The target is 8-oxo-dGTP diphosphatase from Granulosicoccus.

Target sequence: MKTIDVVAGVIFNGSGDKVLLALRKPEQHQGNRWEFPGGKLEAGEALQDGLVRELQEEIGIVVTQCQPRTIIEHSYPDKQVRLHFWDVTAFEGEPAGCEGQTLRWLALAELGALEFPEANQAIVNELLAAAIK

Starting antibody Fv, with heavy (HC) and light (LC) variable domains each numbered sequentially: VH: EVQLQESGPSLVKPSQTLSLTCSVTGDSVTRSDWSWIRKFPGNKLEYMGYIRSRGLTNYHPSLKSRISITRDTSKNQYYLQLNSVTTEDTATYYCASLGLGVWGAGTTVTVSS VL: DIVLTQSPATLSVTPGDSVSLSCRASQSILEYLHWYQQKSHESPRLLIKYAKTLESGIPSRFSGSGSGTDFTLSINSVETEDFGMYFCQQDATKPFTFGGGTKLEIK

The predicted pose of the binder on its target:
């Protein structure tokens, strides 16, 4: 069984109280669910470089400061996925849905009100717990 | 199957530039991050830097004034240049892709008068 | 720079013994710690990625554990082909760094 590495950004605003999320359209696979921007690593690609590439391609930002946050493994019937979540704490450019997705800044405390894919629930819970602090 | 092979001089004089070549087979030099790593006498390993698939480079801060990593896509090779070497640069030099988990066999370079 | 400290520097054992090798990071690197084996006259061989994930083709007698700053490579029932050098490596923070190594040798 092959493991697929995926990198995703937990992208904070300047004050650090909000994160940037994307909403897929209703007619797309997993429509109406929120997601953290990111994508599959290319073969041989370093994780930070893959994060920077994916975020530039998908939302048009140039990451200037990031660090690893957590790794989440999730099993599907035909594959294993390793999700690498990285905090993005500084970037240049204005986020835009370069692939047609809707982007929203959401306060960390409000994350519990949204629907996320099952694989993302652990990171959502972690971020919610930090916001209550 | 991806394979890496280092080539270059085994002896370089102090103050000269060390130049090494890595020949890549089984993948394109434009498709991965490609690294140079060296092992000093005494088995200490140092990650020197890499060139990204898109051509940007990242260097160890202690080397950034002396190091250059470049590539030639037509030959499917990438290169190390290390300027102003001293005897402390004596090491076995490896080309590698850490993401693919592949390393060359290494080439030993001695810096001596 | 993140310093990775490996201990012991040398471990002398008899084939069949079980052993643990330590790697400690100067600050948290989460699970971004990888283990390599290097036998004499060979290139390094990746054993374990992300602290715990055994690479394809690596015998199951190898295992990894740890997170944050304290990591362990375990070999259950050492075989004669296991003698050599073992290095840990981190890629959580640039520059990427290696530990000083542990030599596993026959007693």
């Amino acid at each position: 069984m092959k493991t697929i590495d995926v990198v995703a950004g937990v992208i904070f605003n300047g004050s650090g109280d909000k994160v940037l999320l994307a909403l897929r359209k209703p007619e797309q696979h997993q429509g109406n669910r929120w997601e953290f921007p990111g994508g599959k690593l290319e073969a041989g690609e370093a994780l930070q470089d893959g994060l920077v590439r994916e975020l530039q391609e998908e939302i048009g930002i140039v990451v200037t400061q990031c660090q690893p946050r957590t790794i989440i493994e999730h099993s599907y019937p035909d594959k294993q996925v390793r999700l690498h979540f990285w905090d993005v704490t500084a970037f240049e450019g204005e986020p835009a849905g370069c692939e047609g997705q809707t982007l929203r800044w959401l306060a960390l405390a409000e994350l519990g009100a949204l629907e996320f894919p099952e694989a993302n629930q652990a990171i959502v819970n972690e971020l919610l717990a930090a916001a209550i602090k | 199957e991806v394979q890496l092979q280092e080539s270059g001089p085994s002896l370089v004089k102090p103050s000269q530039t060390l130049s090494l070549t890595c020949s890549v087979t089984g993948d394109s030099v434009t498709r991965s991050d490609w690294s140079w790593i060296r092992k000093f006498p005494g088995n200490k390993l140092e990650y020197m830097g890499y060139i990204r698939s898109r051509g940007l480079t990242n260097y160890h801060p202690s080397l950034k004034s002396r190091i250059s990593i470049t590539r030639d896509t037509s030959k499917n090779q990438y290169y190390l240049q290390l300027n102003s070497v001293t005897t402390e640069d004596t090491a076995t030099y490896y080309c590698a892709s850490l993401g693919l988990g592949v390393w060359g066999a290494g080439t030993t370079v001695t810096v001596s008068s | 720079d993140i310093v990775l400290t490996q201990s012991p520097a040398t471990l002398s054992v008899t084939p069949g013994d079980s052993v643990s090798l330590s790697c400690r990071a100067s600050q948290s690197i989460l699970e971004y710690l990888h283990w390599y084996q290097q036998k004499s006259h060979e290139s390094p061989r990746l054993l374990i990625k992300y602290a715990k994930t055994l690479e394809s083709g690596i015998p199951s007698r190898f295992s990894g554990s740890g997170s944050g700053t304290d990591f362990t490579l375990s070999i259950n029932s050492v075989e004669t082909e296991d003698f050599g050098m073992y290095f840990c490596q981190q890629d959580a923070t640039k520059p990427f760094t290696f530990g000083g190594g542990t030599k596993l040798e026959i007693k």

All structures and binding effects described here are computational estimates, untested by experiment.

The first trial replaces LC Glu31 with Trp and LC Tyr50 with Lys, following which predicted binding is greatly reduced. In the baseline, the best design so far, LC Glu31 only grazes target Ile71, while LC Tyr50 rests against target Leu47, Arg82 and His84. The variant has no reliable pose, but removing a ring and placing a positive charge near target Arg82 is a plausible liability.

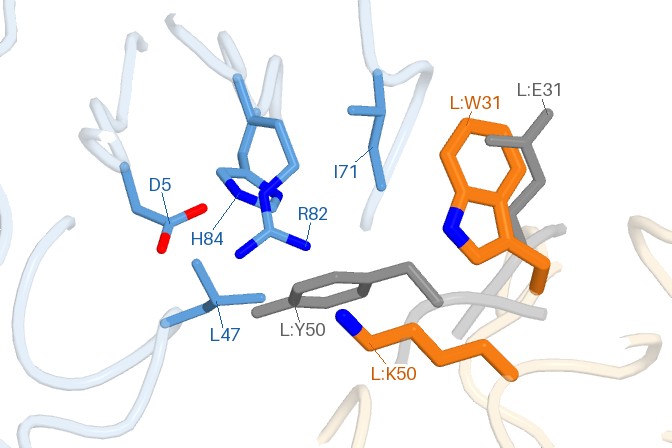
LC Tyr50 to Lys and LC Glu31 to Trp near target Leu47, Ile71, Arg82 and His84, with old side chains gray, new ones orange and target residues blue. Dashes in these pictures mark polar contacts in a single prediction; the text follows the consensus of the predictions, so the two can differ.

In the presence of HC Tyr50 to Ser and LC Tyr32 to Ser, modeled binding appears sharply diminished. HC Tyr50 ordinarily packs against and hydrogen bonds to target Asp49. LC Tyr32 lies against target Leu47, Pro68, Ile71, His84 and Trp86, hydrogen bonding to the histidine and tryptophan. The variant cannot be placed confidently, perhaps because serine retains a hydroxyl but lacks tyrosine's reach and surface.

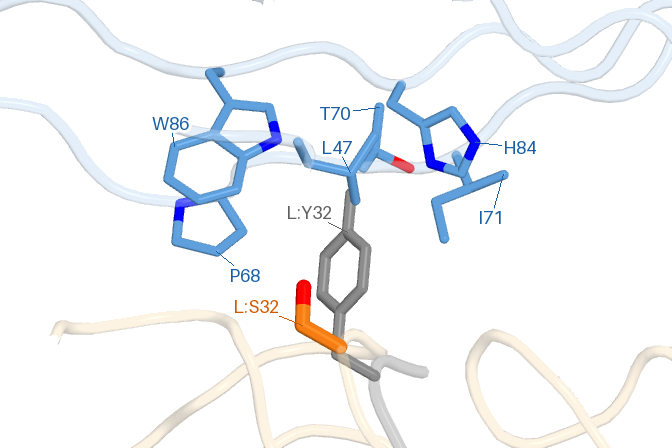
LC Tyr32 to Ser beside target Leu47, Pro68, His84 and Trp86.

With LC Leu30 to Gly and LC Tyr32 to Leu, the binder likely ranks far below the baseline in predicted binding. Its pose is unresolved. Glycine removes the side chain that covers target Pro68 and Arg69, and leucine, although hydrophobic, cannot reproduce the tyrosine's hydrogen bonds.

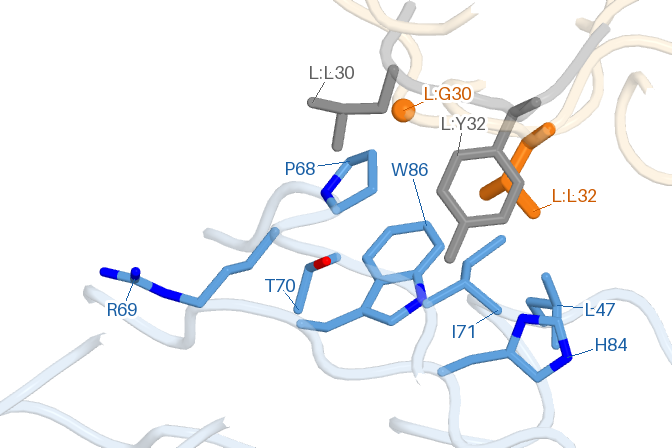
LC Tyr32 to Leu and LC Leu30 to Gly near target Pro68, Arg69, His84 and Trp86.

Computationally, the binder carrying HC Arg52 to Leu and HC Leu100 to Lys binds much less favorably than the baseline. HC Arg52 had formed a salt bridge and a hydrogen bond with target Asp49, and HC Leu100 had covered target Ala43 and Gly44, which offer lysine no countercharge. Without a dependable pose, neither replacement can be singled out.

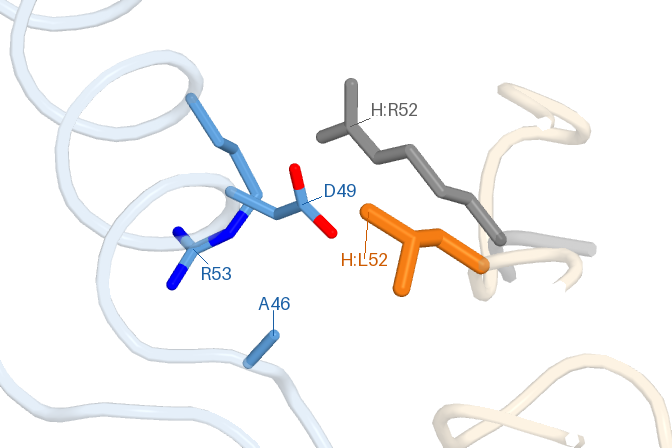
HC Arg52 to Leu, overlaid on the baseline pose, near target Ala46, Asp49 and Arg53.

Following HC Gly99 to Phe and LC Tyr32 to Val, predicted binding is severely reduced. No convincing pose emerges. A phenyl ring may crowd the spot where HC Gly99 skims target Gly44, while valine is probably too short to fill the tyrosine's site.

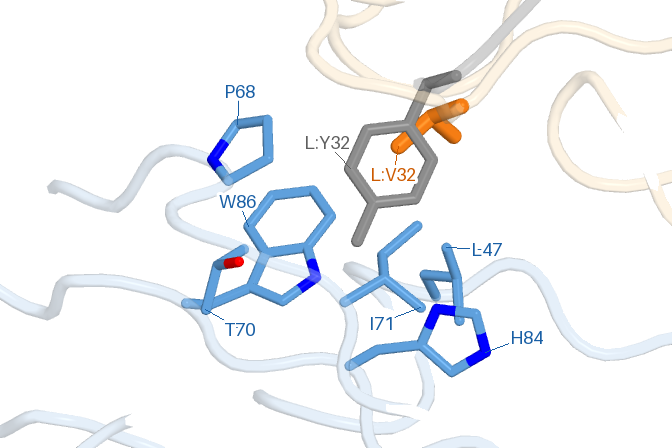
LC Tyr32 to Val beside target Leu47, Pro68, His84 and Trp86.

In the presence of HC Arg52 to Ile, HC Arg54 to Gln, HC Ser97 to Leu and HC Leu100 to Arg, modeled binding appears diminished. The pose shifts, and none of the new residues holds a stable contact. The salt bridges to target Asp49 and Glu57 disappear, as does the leucine's packing on target Ala43 and Gly44. Hydrogen bonds from HC Asp33 to target Ala46 and from LC Thr53 to target Arg82 are also lost, so the disruption spans both chains.

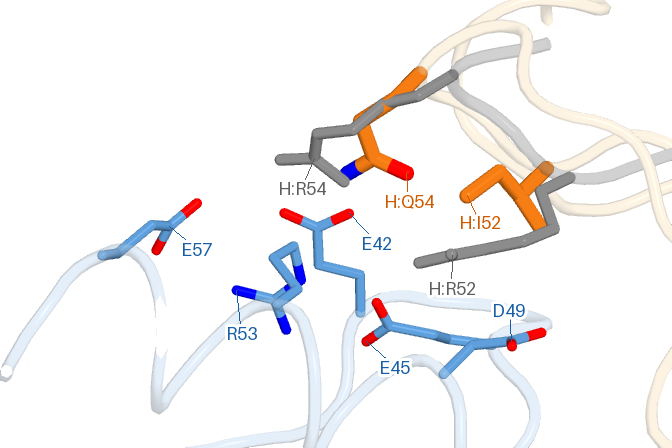
HC Arg54 to Gln and HC Arg52 to Ile near target Asp49, Arg53 and Glu57.

With HC Arg52 to Asn and LC Tyr50 to Phe, the binder likely ranks above the baseline in predicted binding, and both replacements are carried forward. Phenylalanine preserves the packing against target Leu47, Arg82 and His84, suggesting that the ring matters more here than the hydroxyl. Asparagine gives up the salt bridge and only brushes target Asp49. These contacts do not explain the gain.

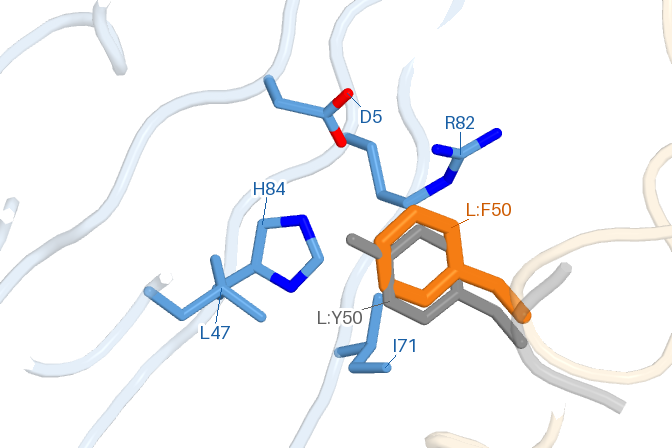
LC Tyr50 to Phe beside target Leu47, Arg82 and His84.

Computationally, the binder carrying LC Tyr32 to Trp and LC Phe50 to Gln binds far less favorably than this new baseline. Its placement is uncertain. Tryptophan may fit poorly between target Pro68, His84 and Trp86, and glutamine removes the flat nonpolar face presented to target Leu47 and Arg82.

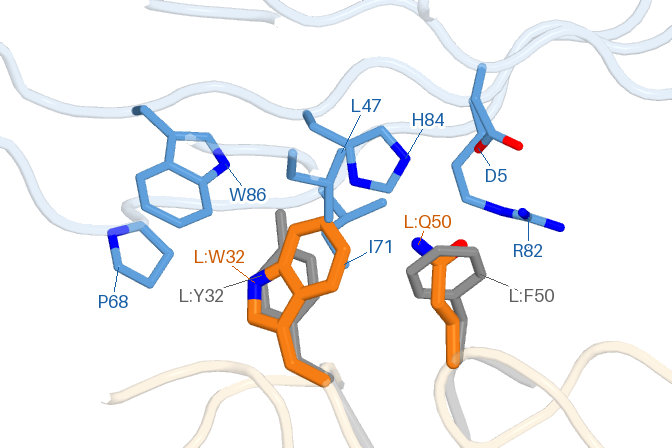
LC Tyr32 to Trp and LC Phe50 to Gln, overlaid on the baseline pose, near target Leu47, Arg82, His84 and Trp86.

Following LC Glu31 to Gly and LC Lys94 to Arg, predicted binding is enhanced, and this variant becomes the baseline. LC Lys94, salt-bridged to target Asp49 in the starting design, only lightly touches target Gln48 and Asp49 going into this trial. Arginine packs against the glutamine and restores the bridge, plausibly helped by its broad guanidinium group. LC position 31 remains marginal to target Ile71.

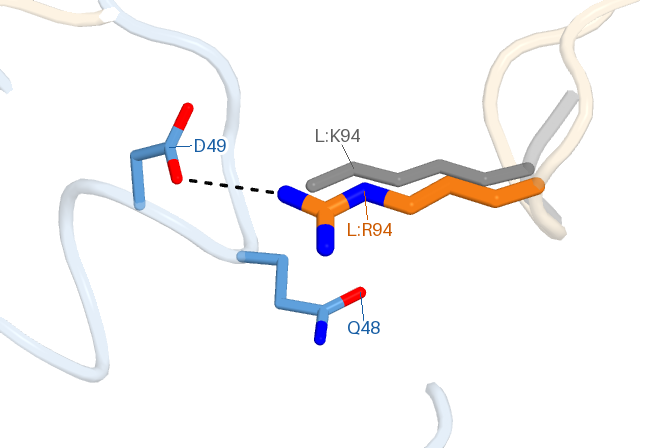
LC Lys94 to Arg beside target Gln48 and Asp49.

In the presence of HC Asp33 to Ser, HC Ser53 to Ile, LC Leu30 to Ala and LC Thr53 to Asp, modeled binding appears enhanced, and all are retained. HC Ser33 removes a negative charge near target Asp49 and keeps the backbone pairing with target Gly44, trading a hydrogen bond to target Ala46 for another to the glycine. HC Ile53 packs against target Glu42, where serine made no lasting contact. LC Asp53 turns a hydrogen bond with target Arg82 into a salt bridge, despite lying near target Glu73. LC Ala30 keeps contact with target Pro68 but not Arg69. Better charge matching may contribute, although no replacement is tested alone.

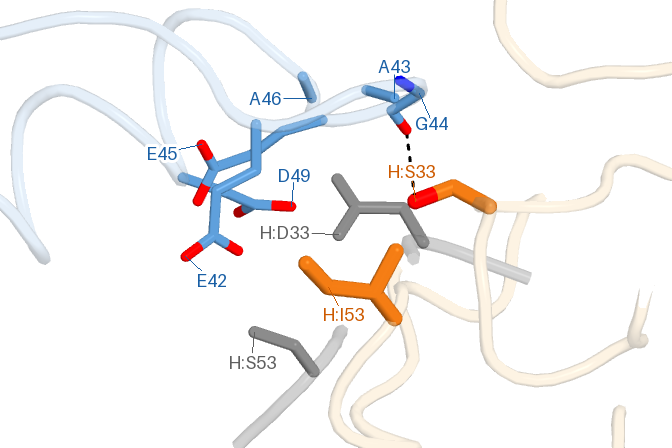
HC Asp33 to Ser and HC Ser53 to Ile near target Glu42, Gly44, Ala46 and Asp49.

With HC Ile53 to Val and LC Ala92 to Val, the binder likely ranks far below the baseline in predicted binding. HC Val53 retains only a glancing contact with target Glu42. LC Val92 packs against target Pro68 and Trp86, but the backbone hydrogen bonds from LC positions 91 and 92 to target Gln48 are lost. LC Tyr32 also stops packing on target Trp86, and LC Ala30 on target Pro68, suggesting that the branched side chain displaces its neighbors.

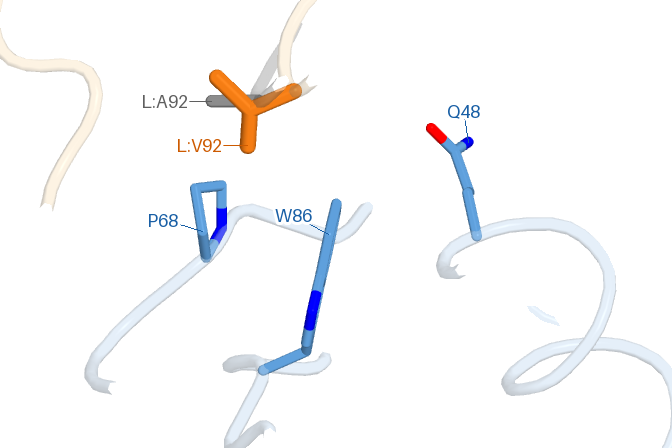
LC Ala92 to Val beside target Gln48, Pro68 and Trp86.

Computationally, the binder carrying LC Gly31 to Ser and LC Asp91 to Gly binds unfavorably compared with the baseline. Serine gains packing against target Ile71, but LC positions 91 and 92 again lose their backbone hydrogen bonds to target Gln48. Because the replacement leaves the bonding backbone atoms intact, glycine may act by loosening the loop.

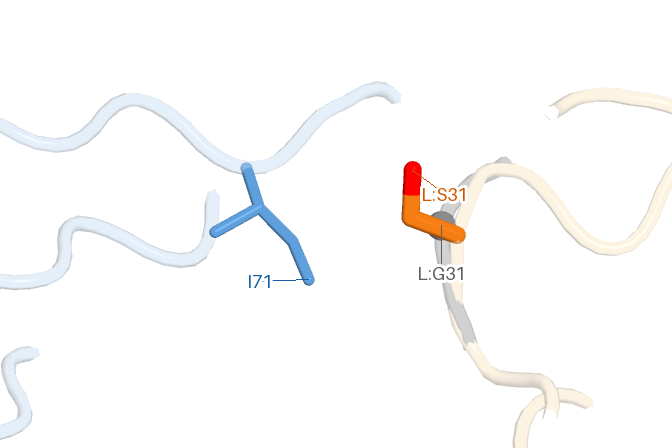
LC Gly31 to Ser beside target Ile71.

Following HC Asn52 to Ser and LC Phe50 to Tyr, predicted binding is essentially unaltered, and the baseline stands. Serine loses the hydrogen bond that asparagine now makes to target Asp49. Tyrosine keeps the packing on target Ile71, Arg82 and His84 and adds Leu47, consistent with either ring suiting this site.

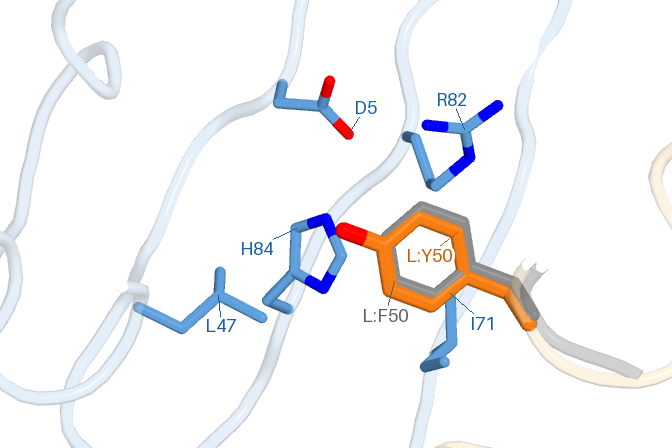
LC Phe50 to Tyr beside target Leu47, Ile71, Arg82 and His84.

In the presence of HC Asn52 to Arg and LC Arg94 to Lys, modeled binding appears unaffected, and neither is kept. Both new residues form salt bridges with target Asp49, but HC Tyr50 loses its packing on target Ala46, and the LC backbone bonds to target Gln48 lapse. Gains and losses may cancel, and those backbone bonds alone seem not to decide the outcome.

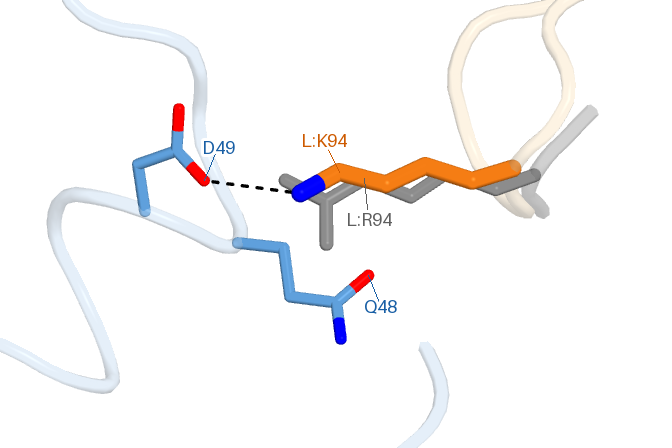
LC Arg94 to Lys beside target Gln48 and Asp49.

With HC Asn52 to Gly and LC Pro95 to Leu, the binder likely ranks above the baseline in predicted binding and takes its place. Glycine surrenders the hydrogen bond to target Asp49, and LC position 95 makes no stable contact before or after. The benefit may therefore be indirect. HC Ser33 shifts a hydrogen bond from target Gly44 to the Ala46 backbone, HC Ile53 gains packing on target Glu45, and HC Arg54 moves its salt bridge from target Glu42 to Glu57.

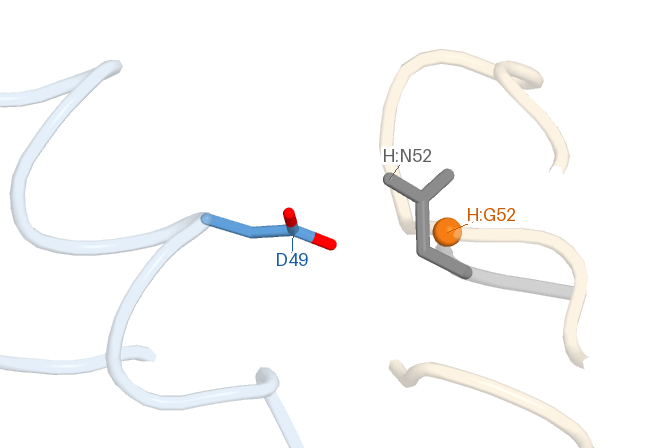
HC Asn52 to Gly beside target Asp49.

Computationally, the binder carrying HC Arg31 to Ser, HC Gly52 to Ala, HC Leu100 to Arg and LC Tyr32 to Lys binds much less favorably than the baseline. HC positions 31 and 52 remain peripheral, while HC Arg100 contacts target Gly44 but loses Ala43. LC Lys32 still hydrogen bonds to target His84, yet loses the bond to Trp86 and the packing on Ile71 and His84. A flexible chain seems a poor substitute for the ring, though HC Ser33 and HC Arg54 also lose their links to target Ala46 and Glu57.

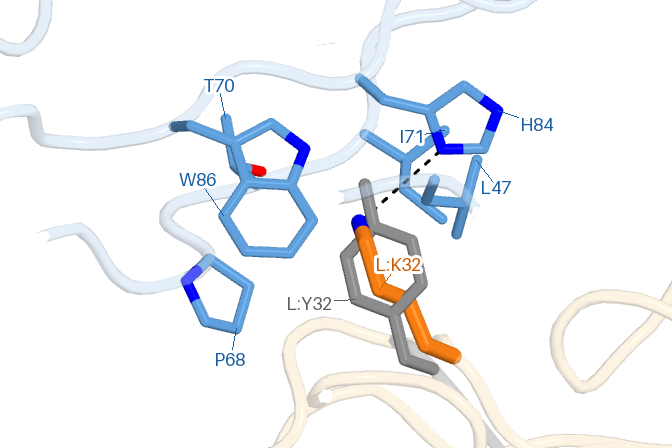
LC Tyr32 to Lys beside target Leu47, Ile71, His84 and Trp86.

Following LC Tyr32 to Phe and LC Ala92 to Ser, predicted binding is greatly reduced. Phenylalanine preserves all the tyrosine's packing but cannot hydrogen bond to target His84 or Trp86. Serine presses against target Pro68, which alanine only skims in this baseline. The missing hydroxyl is a likely cause, although enlarging LC position 92 accompanied an earlier large decline too.

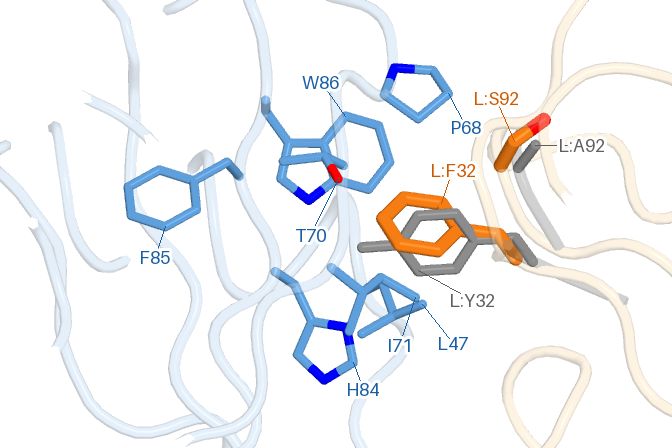
LC Tyr32 to Phe and LC Ala92 to Ser near target Pro68, His84 and Trp86.

The best design overall comes from the trial introducing HC Gly52 and LC Leu95. It also carries HC Ser33 and Ile53 and LC Ala30, Gly31, Phe50, Asp53 and Arg94. Its interface is modeled with confidence, and its predicted binding far exceeds that of the starting design.

Final sequence: VH: EVQLQESGPSLVKPSQTLSLTCSVTGDSVTRSSWSWIRKFPGNKLEYMGYIGIRGLTNYHPSLKSRISITRDTSKNQYYLQLNSVTTEDTATYYCASLGLGVWGAGTTVTVSS VL: DIVLTQSPATLSVTPGDSVSLSCRASQSIAGYLHWYQQKSHESPRLLIKFAKDLESGIPSRFSGSGSGTDFTLSINSVETEDFGMYFCQQDATRLFTFGGGTKLEIK

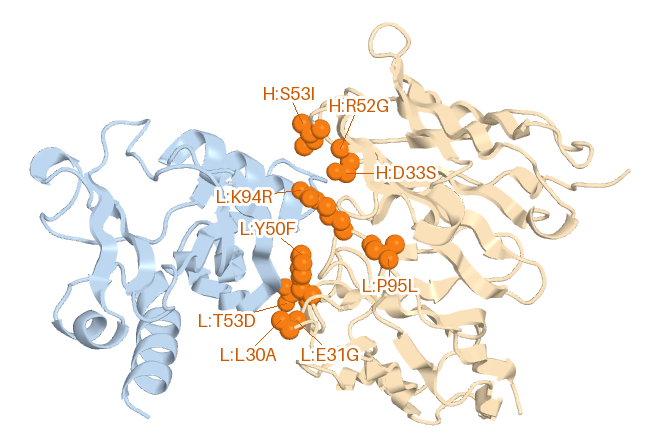
The final complex, with the target pale blue, the binder pale orange and side chains that differ from the start as orange spheres.

Against this target, the predictions favor tyrosine at LC position 32, with its ring against target Leu47, Pro68 and Ile71 and its hydroxyl bonded to target His84 and Trp86. Every variant replacing it fares much worse, though always with accompanying changes. They also favor phenylalanine or tyrosine at LC position 50, an acid at LC position 53 facing target Arg82, and a base at LC position 94 facing target Asp49.

On the heavy chain, the favored arrangement has HC Ser32 and Ser33 bonding to the target backbone at Gly44 and Ala46, with hydrophobic HC Ile53 and Leu100 covering the target's Glu42 to Glu45 loop. HC Tyr50 bonds to target Asp49 and HC Arg54 pairs with target Glu57, while HC position 52 needs no side chain. The predictions argue against an acid near target Asp49, a positive charge at HC position 100, glycine at LC position 91, anything larger than alanine at LC position 92, and loss of either light-chain ring, with each of these inferred from combined replacements.